The target is a bacterial protein of the MoaD/ThiS family, or possibly one domain of it.

Target sequence: MIRIIGHGILSRFACELEIDRPILLGELVERIGMSPDLVKDVVFVKGHFVIDGSTVIKDGDEIHLFLVMCGG

The binder is a nanobody with this starting sequence: EVQLVESGGGLVQAGGSLRLSCAASGFISFILEDTWYRQAPGKEREWVAAIDSVGTTDYADSVKGRFTISRDNSKNTVYLQMNSLKPEDTAVYYCNVWIMYHDLRVTPYWGQGTQVTVSS

Structure prediction before any mutation:
Amino acid sequence: MIRIIGHGILSRFACELEIDRPILLGELVERIGMSPDLVKDVVFVKGHFVIDGSTVIKDGDEIHLFLVMCGG
Amino acid sequence: EVQLVESGGGLVQAGGSLRLSCAASGFISFILEDTWYRQAPGKEREWVAAIDSVGTTDYADSVKGRFTISRDNSKNTVYLQMNSLKPEDTAVYYCNVWIMYHDLRVTPYWGQGTQVTVSS
């Protein structure tokens, strides 16, 4: 079970996902339906570090989503 | 290191108002989100309100329309204005801040809490 915790407006992406094997964050992002344009404005955090699309996500991982884009 | 200090709690009659403050000090880099939680005796901690890095606010249904979260970036301080207080709002209120650093480390920080007591 992977746990996704969305902060602010990203709370709509909050969910728990079952996986049979480790997957890349990039694949996870597609599975939860996040558009590529939105992804550019999101910071993904696992543990105490920002992660990217090539990061391997394993069973038991908790992923935090933060919006960081400023308008303007 | 970052320290958070909550203040503004106290005893107030039902229907009254309080303004909580959470002042952050130390090496403050990029704040991702400020959040208020509360915990009443014998209950689990409850999410109350949050404000993200772009200023978007969100509230628990139990406090919508009564509580307002805001932030003063020049003072690294987040506020919770609590109006129309009810006895069920009695709790210790905690401030939580997520900070991102230049080396991509992300750390959540917690304050010590401030007591709010609402009498009938």

The target site is largely nonpolar. It spans strand residues H7, V43, V45, H64, F66 and L67, helix residue I9, and loop residues G8, H48, F49, V50, V68 and M69. Numbering is sequential along each chain and follows no antibody scheme.

No experiment stands behind the structures or binding outcomes here; all are computed predictions. Each design is made from, and compared with, the best one so far, called the incumbent.

How would you characterise the impact of S29D on the bound state? Its predicted stability is about the same. Neither serine nor aspartate at this CDR1 position keeps a lasting contact with the target, which probably explains why the added charge matters little. The starting design remains the incumbent.

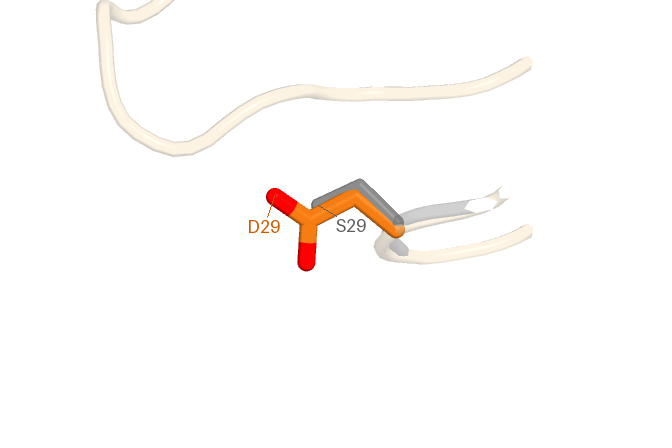
S29D is shown with the old side chain gray and the new one orange; target residues, blue in the close-ups, are too distant to appear here. In every panel, a dashed line is a polar contact in that particular model; the text follows the consensus of the predictions, so the two can differ.

Does V106I compromise recognition of the target? Yes, predicted recognition suffers severely. In CDR3, V106 rests against target V45 and forms backbone hydrogen bonds with target H48. With isoleucine, the complex cannot be modelled reliably. The extra carbon may crowd a snug fit, but there are no dependable contacts to confirm this.

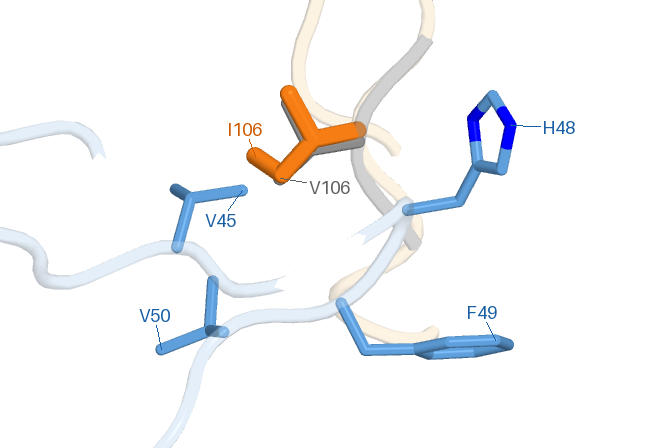
V106I is shown with target V45, H48, F49 and V50.

Does D58Y impair binding to the target? No, it improves predicted binding. The CDR2 aspartate has no stable partner on the target, whereas tyrosine lies against target G8 and I9. Its broad ring plausibly covers surface that a short, charged side chain cannot. D58Y is carried forward.

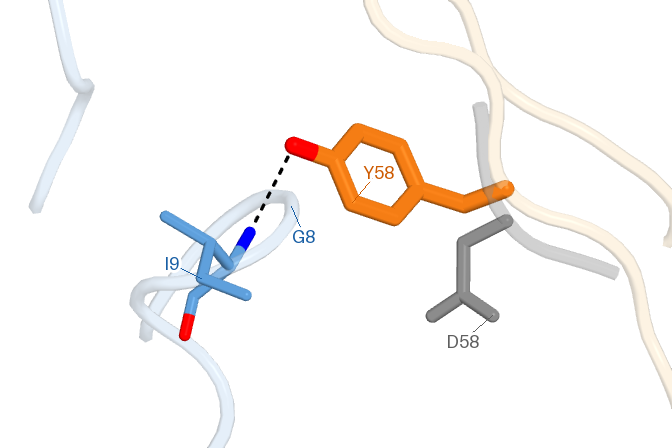
D58Y is shown with target G8 and I9.

What does T107I do to the bound state? It stabilises the modelled complex. Threonine in CDR3 only grazes target H48, while isoleucine packs against it, as binder P108 now does too. This nonpolar cover for the histidine ring seems to outweigh the loss of a backbone hydrogen bond from binder V106 to H48, and of binder V54's contact with target C70. T107I joins the incumbent.

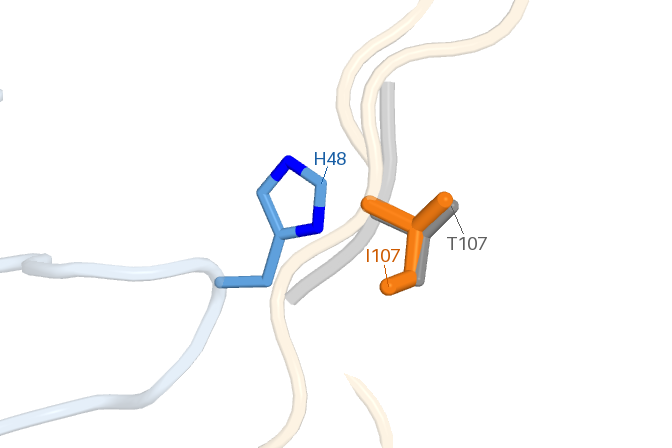
T107I is shown with target H48.

Does P108G compromise recognition? Yes, recognition is predicted to be much worse. Glycine gives up proline's contact with target H48, and binder I107 leaves that residue as well. Proline restricts the backbone while glycine frees it, so the mutation may loosen this end of CDR3.

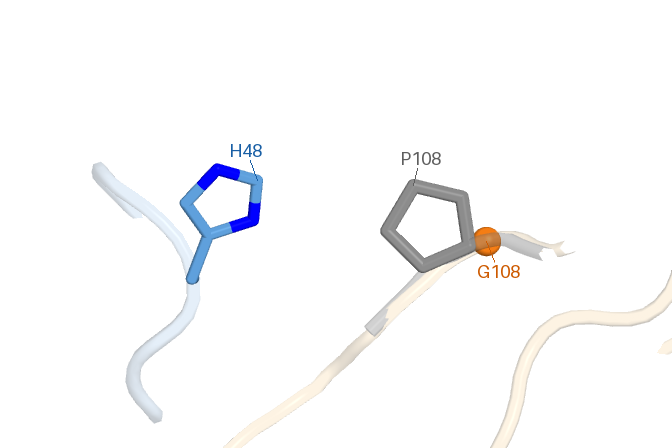
P108G is shown with target H48.

Does E33I impair binding? Yes, computed binding is weaker. Both side chains pack from CDR1 against target H7 and F66, but only glutamate can hydrogen-bond to H7. Losing that bond is the likely cost, and a new contact between binder V106 and target F66 does not make up for it.

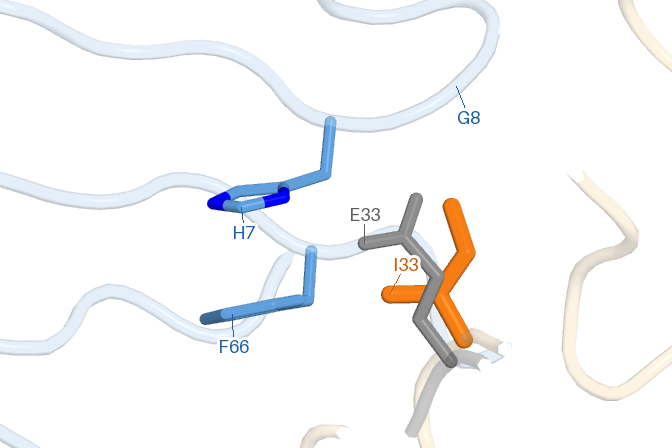
E33I is shown with target H7, G8 and F66.

How does S53D affect the bound state? The modelled complex is destabilised. Serine in CDR2 hydrogen-bonds to the backbone of target L67, whereas aspartate merely brushes target L67, V68 and M69. Binder M100 also loses touch with target V50. A carboxylate is costly to strip of water and probably suits this nonpolar patch poorly.

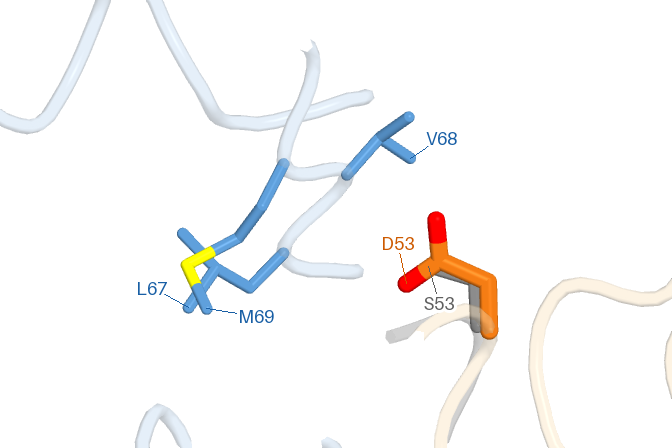
S53D is shown with target L67, V68 and M69.

Does L104R compromise recognition of the target? No, predicted recognition is essentially unaffected. Like leucine, arginine at this CDR3 position touches target V50 and makes a backbone-to-backbone hydrogen bond with it. That bond uses no side-chain atoms, which may explain the tolerance. The incumbent keeps leucine.

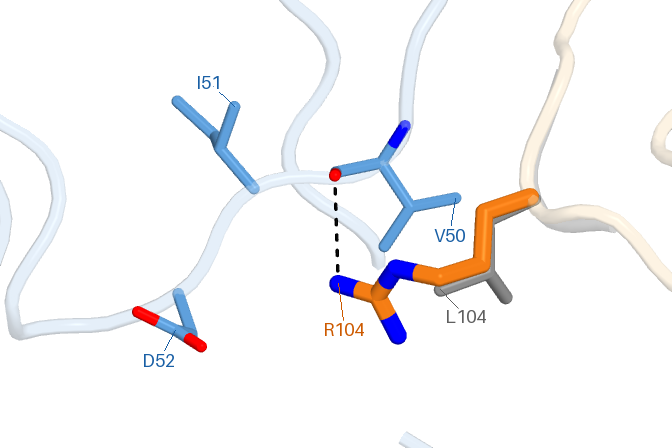
L104R is shown with target V50, I51 and D52.

Does F30I+W98Y impair binding? Yes, predicted binding falls sharply. In CDR1, phenylalanine rests on target V68, but isoleucine finds no lasting contact. In CDR3, tryptophan spans target H7, H64 and F66, while the smaller tyrosine loses H64. Both mutations reduce packing, and this design cannot separate their costs.

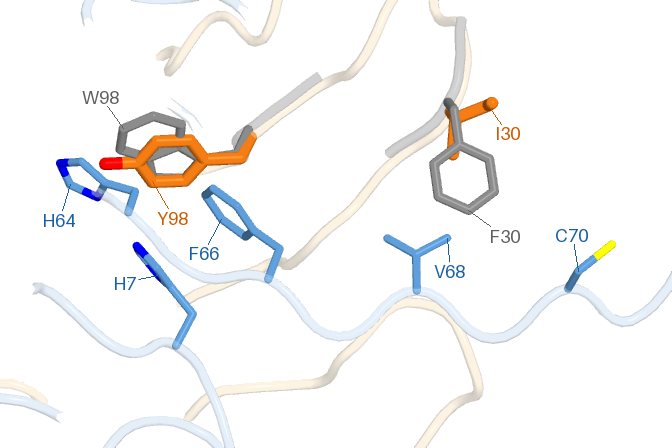
F30I+W98Y is shown with target H7, H64, F66, V68 and C70.

What is the impact of F30G+L104V on the bound state? It is predicted to be less stable. Glycine removes the ring that meets target V68. Valine keeps the backbone bond to target V50 but packs against target F49 instead. Binder R105 gains a hydrogen bond to the backbone of target H48, while binder S53, M100 and I107 lose their links to target L67, V50 and H48, respectively. The disturbance is widespread and cannot be assigned to either mutation alone.

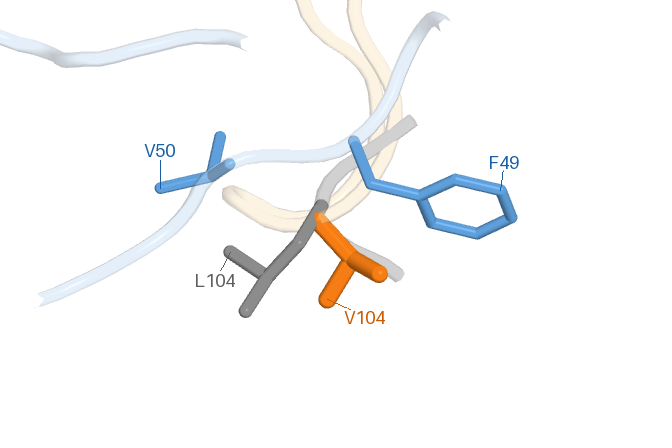
L104V is shown with target F49 and V50.

Does L32F compromise recognition? Yes, the predicted loss is large. Leucine in CDR1 sits against target F66, and phenylalanine additionally reaches target V43 and V68. However, binder E33 loses its packing on F66 and binder M100 loses V43. The larger ring appears to win its contacts by displacing its neighbours.

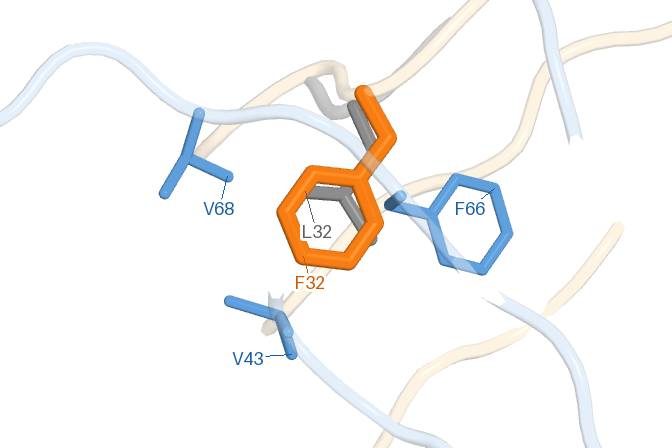
L32F is shown with target V43, F66 and V68.

Does V54D+L104Q impair binding to the target? Yes, binding is expected to weaken. Aspartate retains valine's contact with target M69, and glutamine retains both the packing and the backbone bond at target V50. Binder S53, though, loses its bond to the backbone of target L67. Placing a charge against methionine is the likelier cause, although V54D is not tested alone.

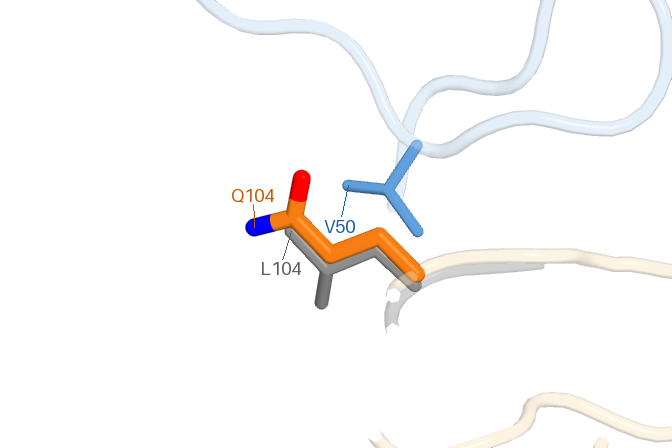
L104Q is shown with target V50.

How would you characterise the effect of L104A? The computed bound state is about as stable as before, and the incumbent stays. Even alanine touches target V50 and preserves the backbone bond, suggesting that leucine's bulk contributes little.

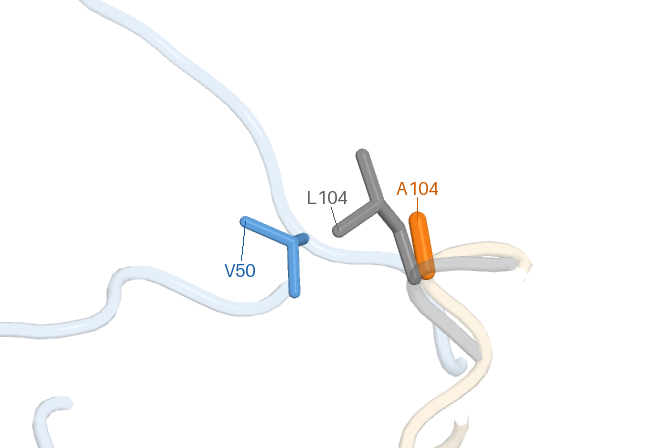
L104A is shown with target V50.

Does S53A+T56L compromise recognition of the target? No, predicted recognition improves. Alanine trades serine's bond to the backbone of target L67 for packing on target V68, which binder V54 now meets too. Leucine lightly touches target L67, where threonine has no persistent contact. Meanwhile, binder P108 parts from target H48. A more nonpolar CDR2 plausibly matches this hydrophobic stretch better, though neither mutation can take sole credit. Both enter the incumbent.

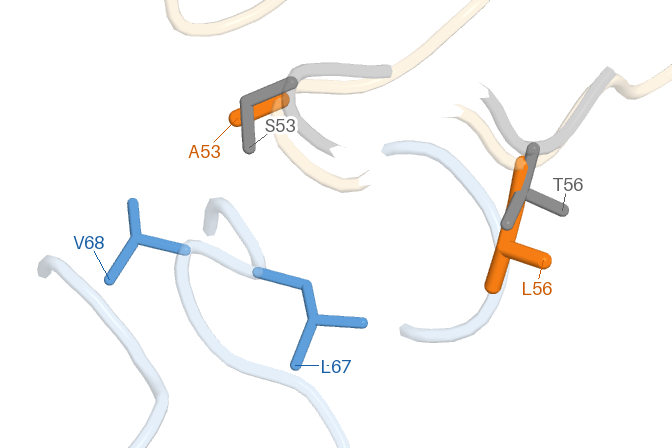
S53A+T56L is shown with target L67 and V68.

Does I99V+L104T impair binding? No, predicted binding stays about level, and the incumbent is retained. Binder position 99 makes no sustained contact with either side chain. Threonine loses leucine's packing on target V50 but holds the backbone bond, and binder R105 gains a hydrogen bond to the backbone of target H48.

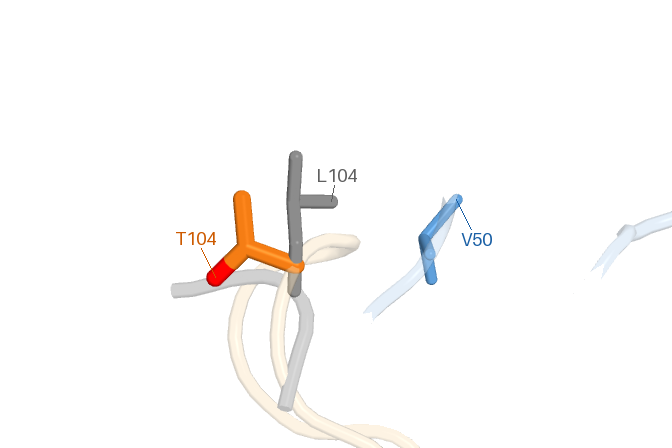
L104T, from I99V+L104T, is shown with target V50.

What does L104T alone do to the bound state? Its modelled stability is again little altered. The same exchange occurs: packing on target V50 goes, the backbone bond stays, and binder R105 bonds to the backbone of target H48. This suggests that I99V is close to neutral as well. Neither is carried forward.

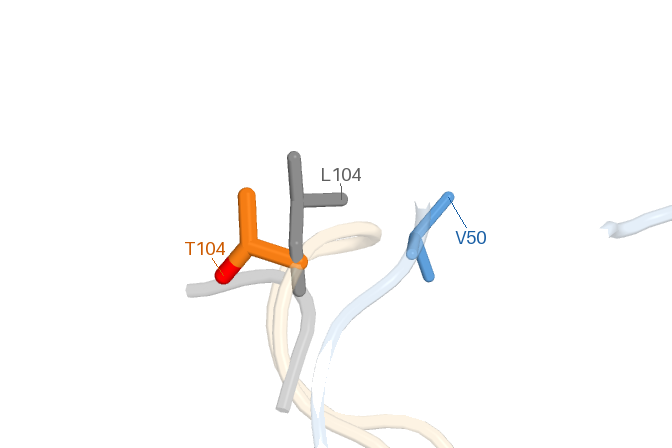
L104T is shown with target V50.

Does L32I compromise recognition? Yes, predicted recognition is poorer. Isoleucine keeps leucine's contact with target F66 and adds target V68. Binder P108 returns to target H48, but binder M100 loses target V50. As with phenylalanine, a different shape here seems to disturb M100's packing, even at unchanged size.

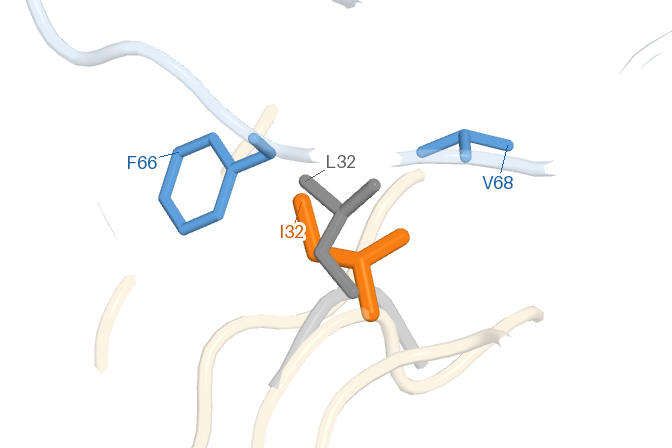
L32I is shown with target F66 and V68.

Does L104M impair binding? No, computed binding is left roughly as it is. Methionine reproduces leucine's packing and backbone bond with target V50, consistent with a position that works mainly through its main chain. The incumbent is unchanged.

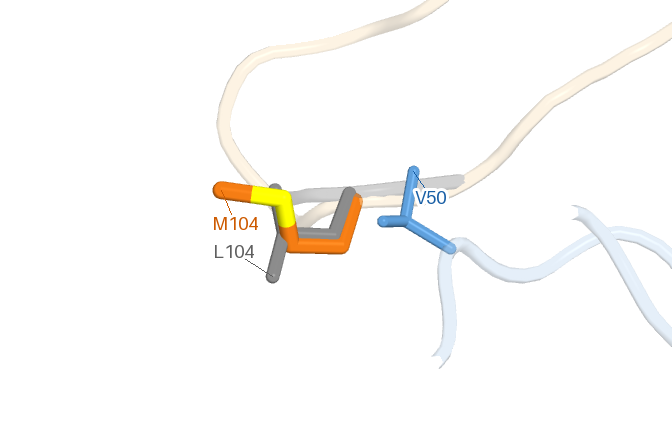
L104M is shown with target V50.

The best design overall is S53A+T56L+D58Y+T107I. It is predicted to bind far better than the starting nanobody, and its interface is modelled with confidence.

Final sequence: EVQLVESGGGLVQAGGSLRLSCAASGFISFILEDTWYRQAPGKEREWVAAIDAVGLTYYADSVKGRFTISRDNSKNTVYLQMNSLKPEDTAVYYCNVWIMYHDLRVIPYWGQGTQVTVSS

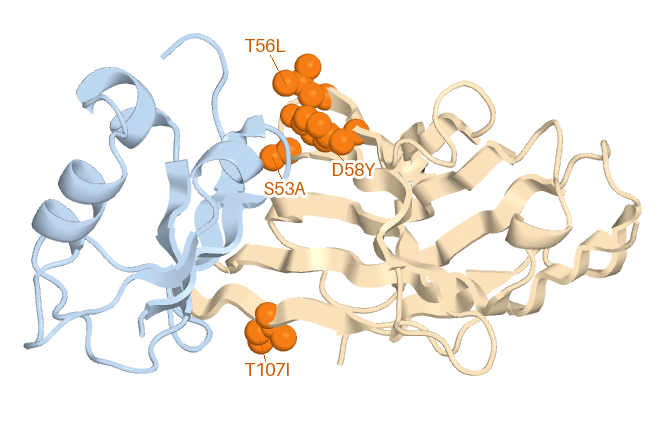
The final complex is shown with the target pale blue, the binder pale orange and the side chains of S53A+T56L+D58Y+T107I as orange spheres.

What, then, does this target want from a binder? The predictions favour closely fitted nonpolar packing with well-placed hydrogen bonds. In CDR1, that means leucine at 32 against target F66 and glutamate at 33 bonded to target H7. The aromatic F30, on target V68, and W98, across target H7, H64 and F66, appear worth keeping, although they are changed only in double mutations.

In CDR2, they favour an uncharged, largely nonpolar face: small A53 and V54 along target L67 to M69, with L56 adopted alongside A53. Tyrosine at 58 covers target G8 and I9, and in the final model it also hydrogen-bonds to the backbone of I9.

In CDR3, they favour backbone pairing of binder 104 with target V50 and of V106 with target H48. Around those bonds, V106 fits against target V45, M100 against target V43 and V50, and R105 against target F49. Position 104 accepts leucine, arginine, alanine, threonine or methionine about equally. Isoleucine at 107 and proline at 108 are preferred, though their packing on target H48 is not a steady feature of the final interface.

The predictions disfavour aspartate at binder 53 and probably 54, phenylalanine or isoleucine at 32, isoleucine at 33 or 106, and glycine at 108. A side chain that touches more of the target can still be a poor choice if its neighbours lose their fit.